# Binder designs against Paenibacillus precorrin-2 dehydrogenase

Target sequence: MDKHPMYYPIMADVADATCVVVGGGPIGWRKIAGLLDCGARVVVVSPDGVPALEAAERDGKLVWHRRRFRPGDLAGAALAFAATNDEAANAAVREEARREGVLLNAAYGADQGDFLVPSVVRRGRLILAVTTGGASPKLARRIAGEWERTYGPEYEAYTELLDRLRGRVLSSEADAERKLLALGELLETDALERLRAGAPPAEVEADCMKLLQSKLQNT

Starting binder sequence: MTEEELEEFVEDNADELGFDDAEIEPVEARRKRDGTQELDMDLDGVPFTLVFKRKKGRIEVKFKWPNSKGELSNDPKYLDDEFVPEFEEE

Computed backbone of the complex, before any changes:
Amino acid sequence: MDKHPMYYPIMADVADATCVVVGGGPIGWRKIAGLLDCGARVVVVSPDGVPALEAAERDGKLVWHRRRFRPGDLAGAALAFAATNDEAANAAVREEARREGVLLNAAYGADQGDFLVPSVVRRGRLILAVTTGGASPKLARRIAGEWERTYGPEYEAYTELLDRLRGRVLSSEADAERKLLALGELLETDALERLRAGAPPAEVEADCMKLLQSKLQNT
Amino acid sequence: MTEEELEEFVEDNADELGFDDAEIEPVEARRKRDGTQELDMDLDGVPFTLVFKRKKGRIEVKFKWPNSKGELSNDPKYLDDEFVPEFEEE
């Protein structure tokens, strides 16, 4: 009786949003760490947790209620994560999430939640995400691994560079047609190859901007 | 179950155990006298142990990890035992 939803892919801005994680074991910690990296306000509900959770609480990075889940714990949450082995607790979390309209990730049994967290590769502003909807987590991990090899660490500097160049083009005094031409040239430079070879990003940016200025000024 | 069979069992039940896209690496297996088996794991750099105990057509799986005071704690997970349980070890 399984249903396999057609997931709608989104990139959610959770900075300063309250996210509740029920479970402090290794699986729960994985969710917690990812949310902290995105600037979320993390609230953890669990009787115990891994040493990393203890350290994060000590460093003031999150709020930890050292107890089992209680009704009301999802109040004000944008997202909730049921990441415990306790099936009764997970069921209670699921029921409250449904009642309160909170989006739920269910680590145990993906069809019991509203969203999943895909395999992710991050290179600065570049985010690559892949899921098989649970059909093969191993295939999703394999594809993400191929992406890590294809899109190397130089993409962090490259995507930051592209963002700055785009901003400078858009804020210039050129007309819209010239801006479009300049924007079309952003990916045609050798910037990525130079960054891959270790060139200083500021040097690469200056050279790119010089080229783009010619496009912005030509008549 | 042999170490290889434990590892295969974990892979086959990864979603039920919550290991969806995580990098999991088995480290070391142990068998206890009462038939309990343990498999040390690394999940994206977080060490823990899976404890397996057979319960009437199901395998009970518990997670053990250091808590904030160095104690291990766990809540059990119960998985269907479709693996034929005993004979083949020799």

All structures and effects on binding described here are computed estimates, and none has been tested experimentally.

## The loop around binder position 19 and the fourth strand

Swapped into the starting design, the F19M replacement leaves predicted binding about the same. In this binder loop, F19 rests against target I27, whereas methionine only grazes target I27 and R141. Nearby, a salt bridge to target K31 passes from binder D20 to D21, and such adjustments may offset the looser packing. The starting design remains the incumbent.

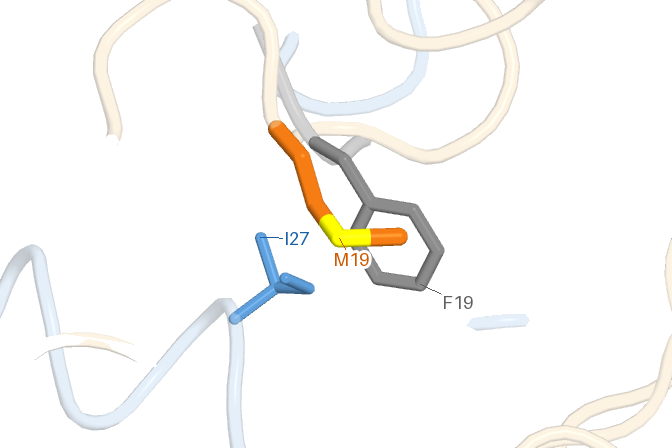
F19M beside target I27, with the old side chain in gray, the new one in orange and the target in blue. In every panel, a dashed line is a polar contact in that particular model; the text goes by what most predictions agree on, which may be fewer bonds.

When P66E is introduced, the complex is predicted to be tighter, and this design becomes the incumbent. Proline in the fourth strand lies against target P51, which glutamate merely brushes. The benefit may be indirect, since binder E8 gains a salt bridge to target K138 and binder N67 settles against target D48.

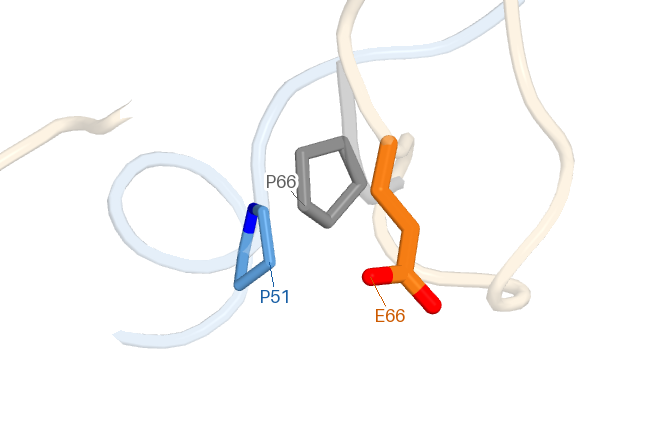
P66E beside target P51.

For variant W65R, predicted affinity is far lower than the incumbent's. The fourth-strand tryptophan covers target G25, P26, G49 and V50, while the arginine design cannot be placed reliably on the target. A flexible, charged side chain is probably a poor substitute for a broad ring on this largely nonpolar surface. W65 stays.

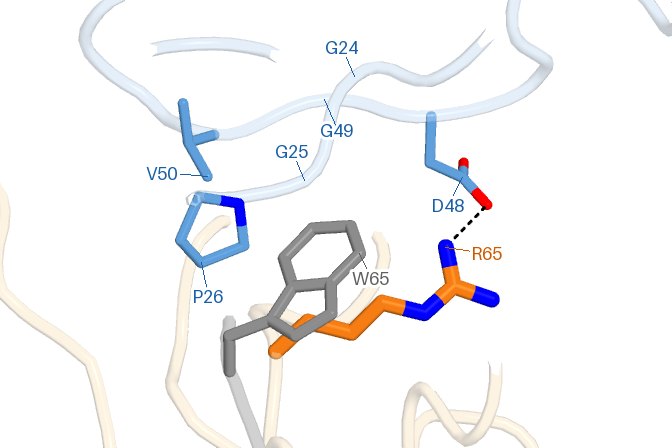
W65R among target G24, G25, P26, D48, G49 and V50.

## Polar loop contacts and the neighboring strands

Applied to the incumbent, E16L/D21N/L72F/N74T improves predicted binding, and all four replacements are carried forward. Binder loop residue D21 leans on target S119, whereas N21 hydrogen-bonds to target R30, S119 and the V117 backbone. Positions 72 and 74 previously lacked stable contacts; now F72 in the fifth strand meets target D48, and loop residue T74 hydrogen-bonds to target N85. Helix position 16 still only skims target Y108. The new contacts plausibly help, but no replacement can be credited individually.

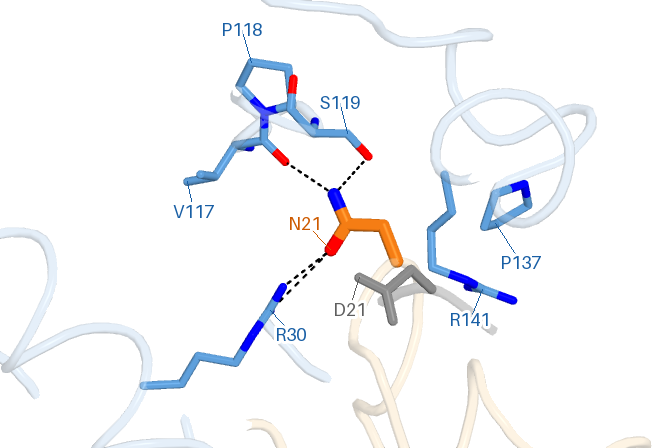
D21N near target R30, V117 and S119, with the old binder superimposed on the new pose.

When L43A/V61E/E66W/F72Q is introduced, the modeled complex is far weaker, and the design is dropped. In the incumbent, these strand positions put L43 against target P26 and F72 against target D48, with V61 and E66 at the fringe of the interface. The variant has no dependable binding pose, so lost packing cannot be distinguished from a disturbance of the sheet.

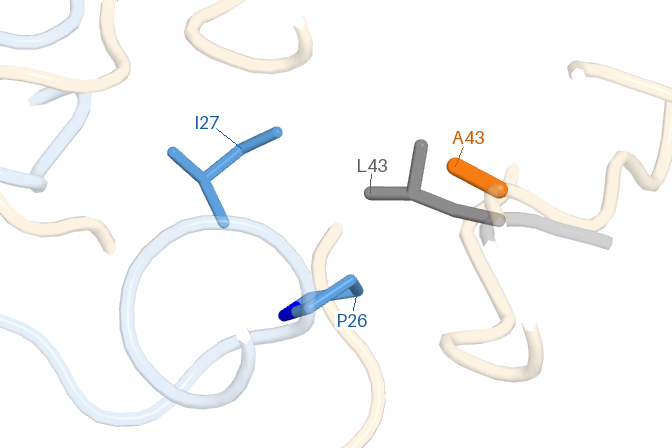
L43A near target P26 and I27, with the variant superimposed on the earlier design's pose.

Variant N67V has a much lower predicted affinity than the incumbent and is not kept. The loop asparagine hydrogen-bonds to the backbone of target G49 and sits against target P51 and E54. The valine side chain cannot make that bond and scarcely reaches target D48 and G49. Binder S68 also loses its hydrogen bonding to target E54, suggesting that N67 helps position the loop.

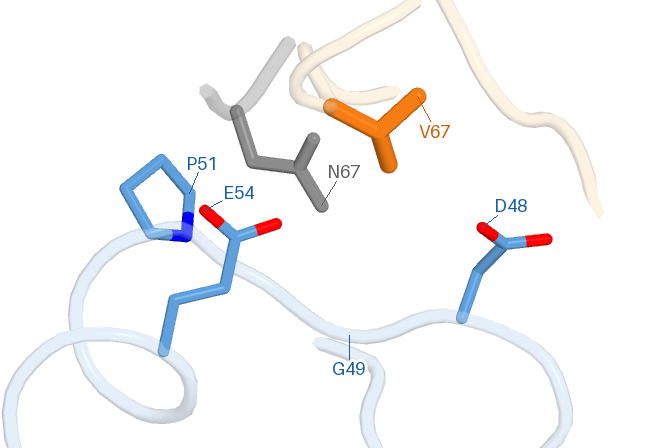
N67V with target D48, G49, P51 and E54.

Placed in the incumbent, the loop replacements F19I/P76Q impair predicted binding, and neither is retained. Isoleucine still contacts target I27, and glutamine, like proline, only grazes target N85. Elsewhere, binder W65 and N67 lose their hydrogen bonds to the target G49 backbone while binder S68 gains one. This rearrangement may underlie the decline, but it cannot be assigned to either replacement.

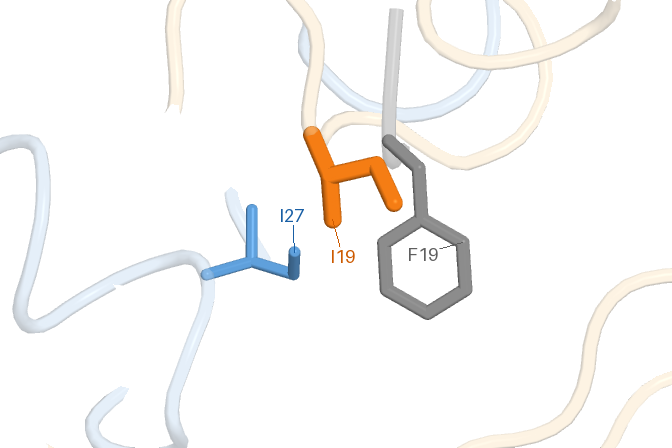
F19I beside target I27.

When D75N is introduced, the predicted complex is weaker, so D75 stays. Neutralizing this loop residue removes a like-charge pairing with target D86 and preserves the backbone hydrogen bond to target N85, which would seem favorable. Binder W65 loses its packing against target D48, but the local contacts do not explain the result.

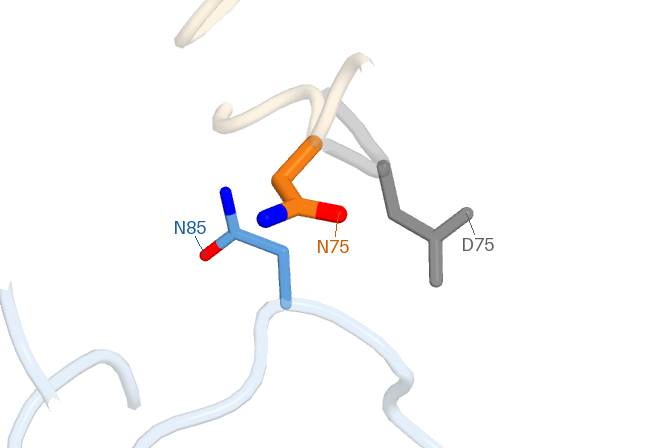
D75N beside target N85, with the old binder superimposed on the new pose.

For E11W/N67S, computed affinity is lower than the incumbent's, and the pair is discarded. In the first helix, position 11 trades a salt bridge with target K138 for packing against target K138 and R141. The shorter serine at 67 loses the hydrogen bond to target G49 and most of its contact with target P51 and E54. Either polar loss could be responsible.

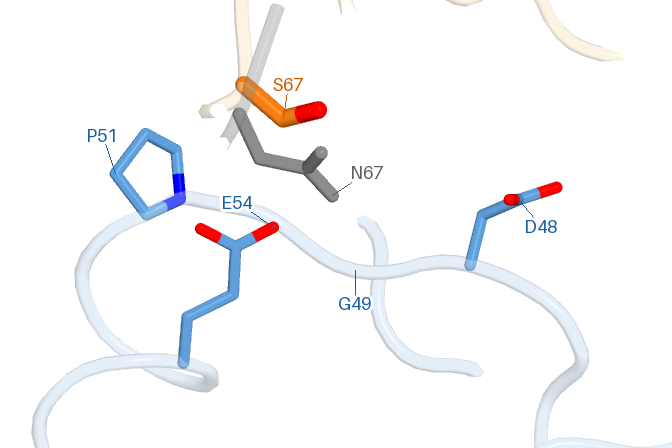
N67S with target D48, G49, P51 and E54.

## The sheet face and its flanking loops

Swapped into the incumbent, V46I/K77I strengthens predicted binding, and both replacements are adopted. In the third strand, V46 contacts target V50, and the larger isoleucine also reaches target W29. In the sixth strand, position 77 gives up a salt bridge to target E87 and instead lies against target N85 and Y108. The added packing appears to outweigh the lost charge pair, although each replacement's share is unknown.

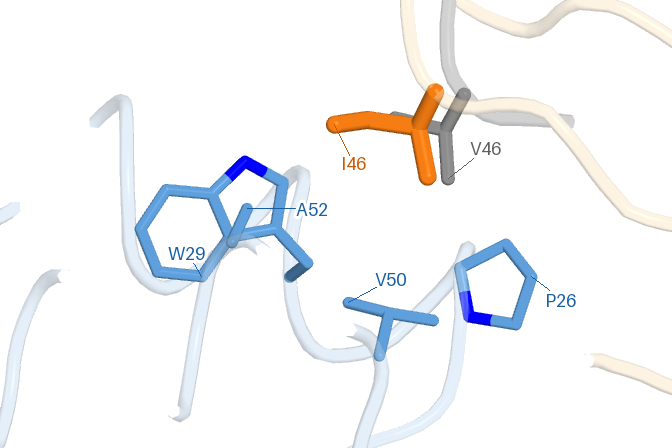
V46I with target P26, W29, V50 and A52.

When F63H/W65Y is introduced, the complex is predicted to be far weaker, and the incumbent stands. In the fourth strand, F63 covers target P26 and I27, whereas histidine contacts target Y108 instead. Tyrosine keeps much of the tryptophan's packing and a hydrogen bond to target D48, but loses the bond to the target G49 backbone. Reduced nonpolar coverage is a plausible cause.

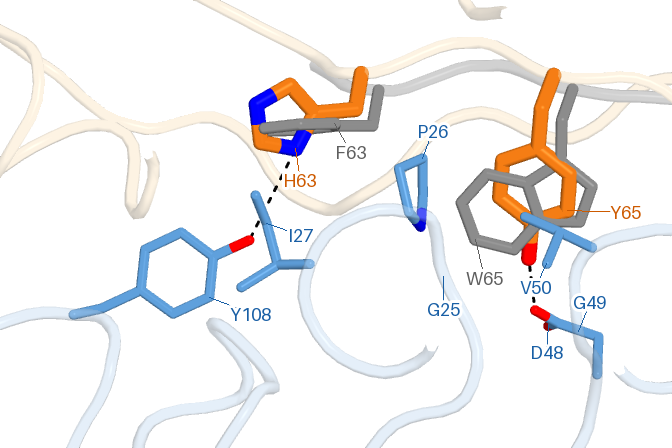
F63H/W65Y with target G25, P26, I27, D48, G49, V50 and Y108.

Variant D20E/N67V falls far below the incumbent in predicted affinity and is set aside. Binder loop residue D20 forms salt bridges with target R30 and K31, and glutamate retains only the latter. V67 forfeits hydrogen bonds to target D48 and G49, and binder S68 again loses its bonding to target E54. Because N67V alone is very costly in an earlier incumbent, D20E need not be at fault.

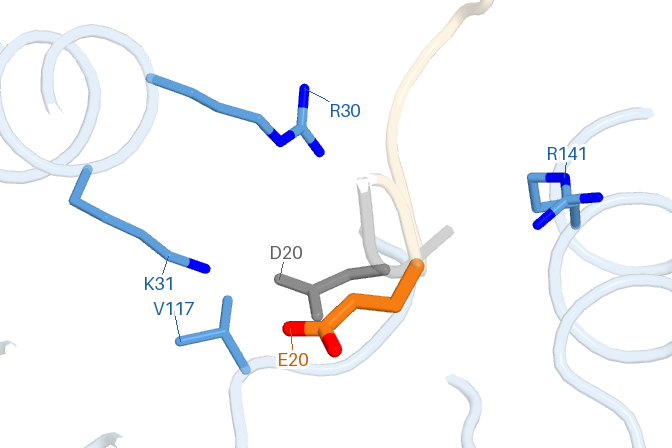
D20E with target R30, K31, V117 and R141.

Made in the incumbent binder, P26A/F72K does not appreciably alter predicted binding and is not carried forward. Binder position 26, in the first strand, has no lasting target contact as either residue. K72 keeps the phenylalanine's packing against target D48 and adds a salt bridge to it. Binder L43 and I46 lose contact with target P26 and V50, respectively, which may cancel any electrostatic gain.

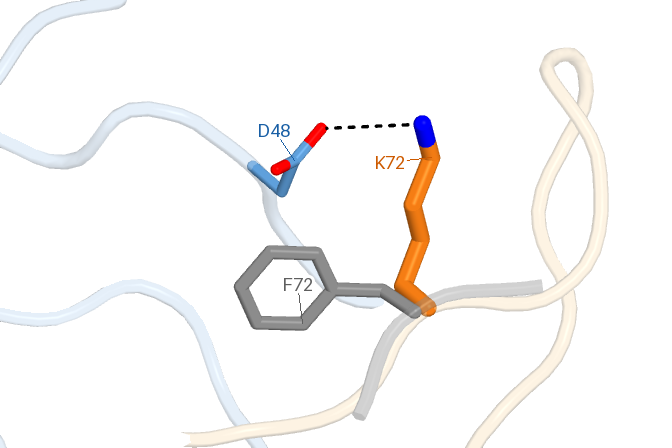
F72K beside target D48.

## The first helix and the aromatic contacts

When A14E/L16S is introduced, the modeled complex is tighter, and this design becomes the incumbent. A14 in the first helix makes no persistent contact, but glutamate reaches target K138 to form a salt bridge. Position 16 remains in glancing contact with target Y108, and binder D20 loses its salt bridge to target K31. The new charge pair is the likelier source of the gain, though the replacements are not tested separately.

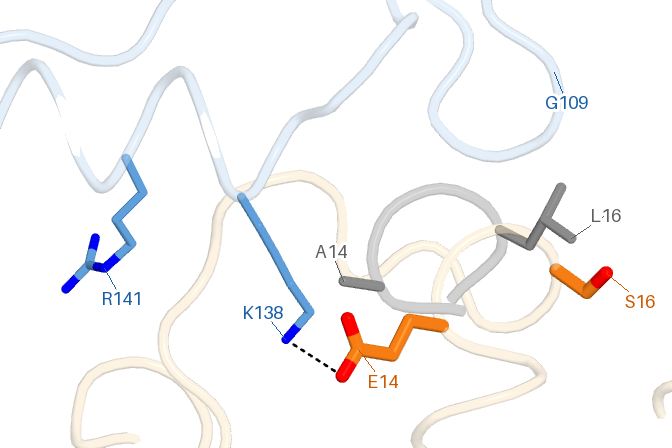
A14E/L16S with target G109, K138 and R141.

For variant F19L, expected affinity is far lower than the incumbent's, so F19 is kept. Leucine still sits against target I27, but binder W65 loses its contacts with target D48, and binder N21 now bonds to target R30 through its own backbone. Since methionine is tolerated in the starting design, a ring may not be essential. Side-chain shape may instead influence how the whole binder sits.

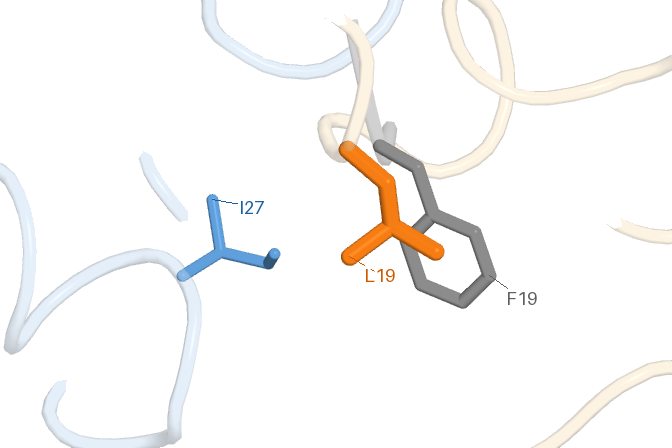
F19L beside target I27.

Swapped into the incumbent on its own, W65Y weakens predicted binding and is rejected. Tyrosine still covers target G25, P26, G49 and V50 and hydrogen-bonds to the G49 backbone, but it loses target D48. In neither tyrosine design does position 65 bond to both D48 and G49, suggesting that the larger indole spans this site better. The milder loss here hints that F63H adds to the penalty of F63H/W65Y, although the incumbents differ.

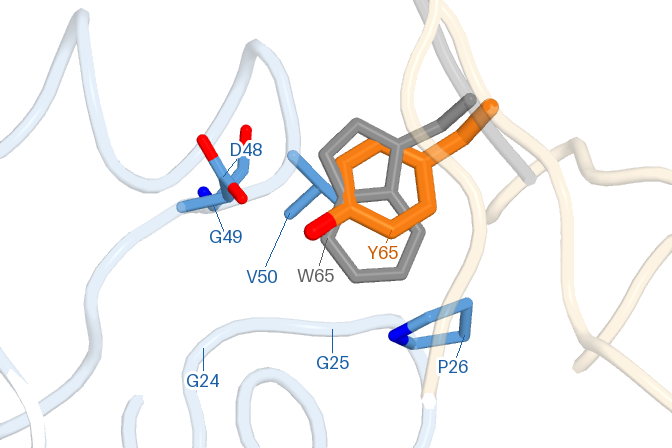
W65Y among target G24, G25, P26, D48, G49 and V50.

## The complete interface

The best design carries A14E/E16S/D21N/V46I/P66E/L72F/N74T/K77I. Its interface is modeled with confidence, and it is predicted to bind far better than the starting design.

Best binder sequence: MTEEELEEFVEDNEDSLGFDNAEIEPVEARRKRDGTQELDMDLDGIPFTLVFKRKKGRIEVKFKWENSKGEFSTDPIYLDDEFVPEFEEE

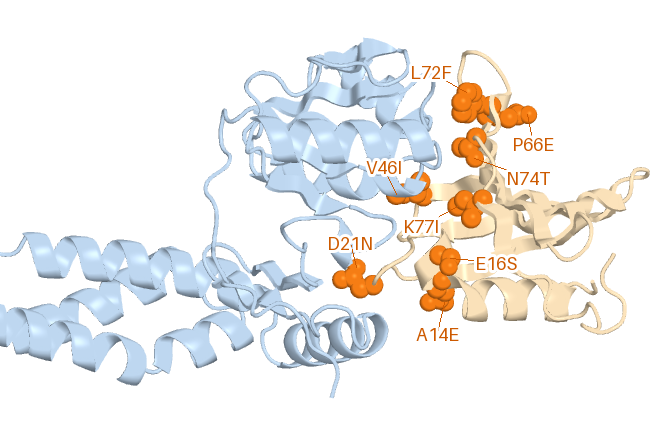
The whole final complex, with the target in pale blue, the binder in pale orange and side chains that differ from the start as orange spheres.

The predictions favor a binder that covers target G25, P26, I27, W29 and V50 with large nonpolar side chains. Binder W65 is central, combining broad packing with hydrogen bonds to target D48 and G49, and is supported by binder F19, I46, F48 and F63.

Around this core, the models favor well-placed polar groups: binder N67 and S68 toward target G49 and E54, binder N21 toward target R30 and S119, and binder T74, alongside nonpolar I77, toward target N85. Acidic binder residues E14, E23, D44 and D75 pair with target K138, R141, R30 and R68, respectively. Several of these preferences rest on grouped replacements or on contacts alone.

The predictions argue against arginine or tyrosine at binder position 65, valine at 67, leucine at 19 and asparagine at 75. They favor extending the edges of the interface while preserving the W65 and N67 contacts, since neither an added salt bridge nor a relieved repulsion guarantees tighter modeled binding.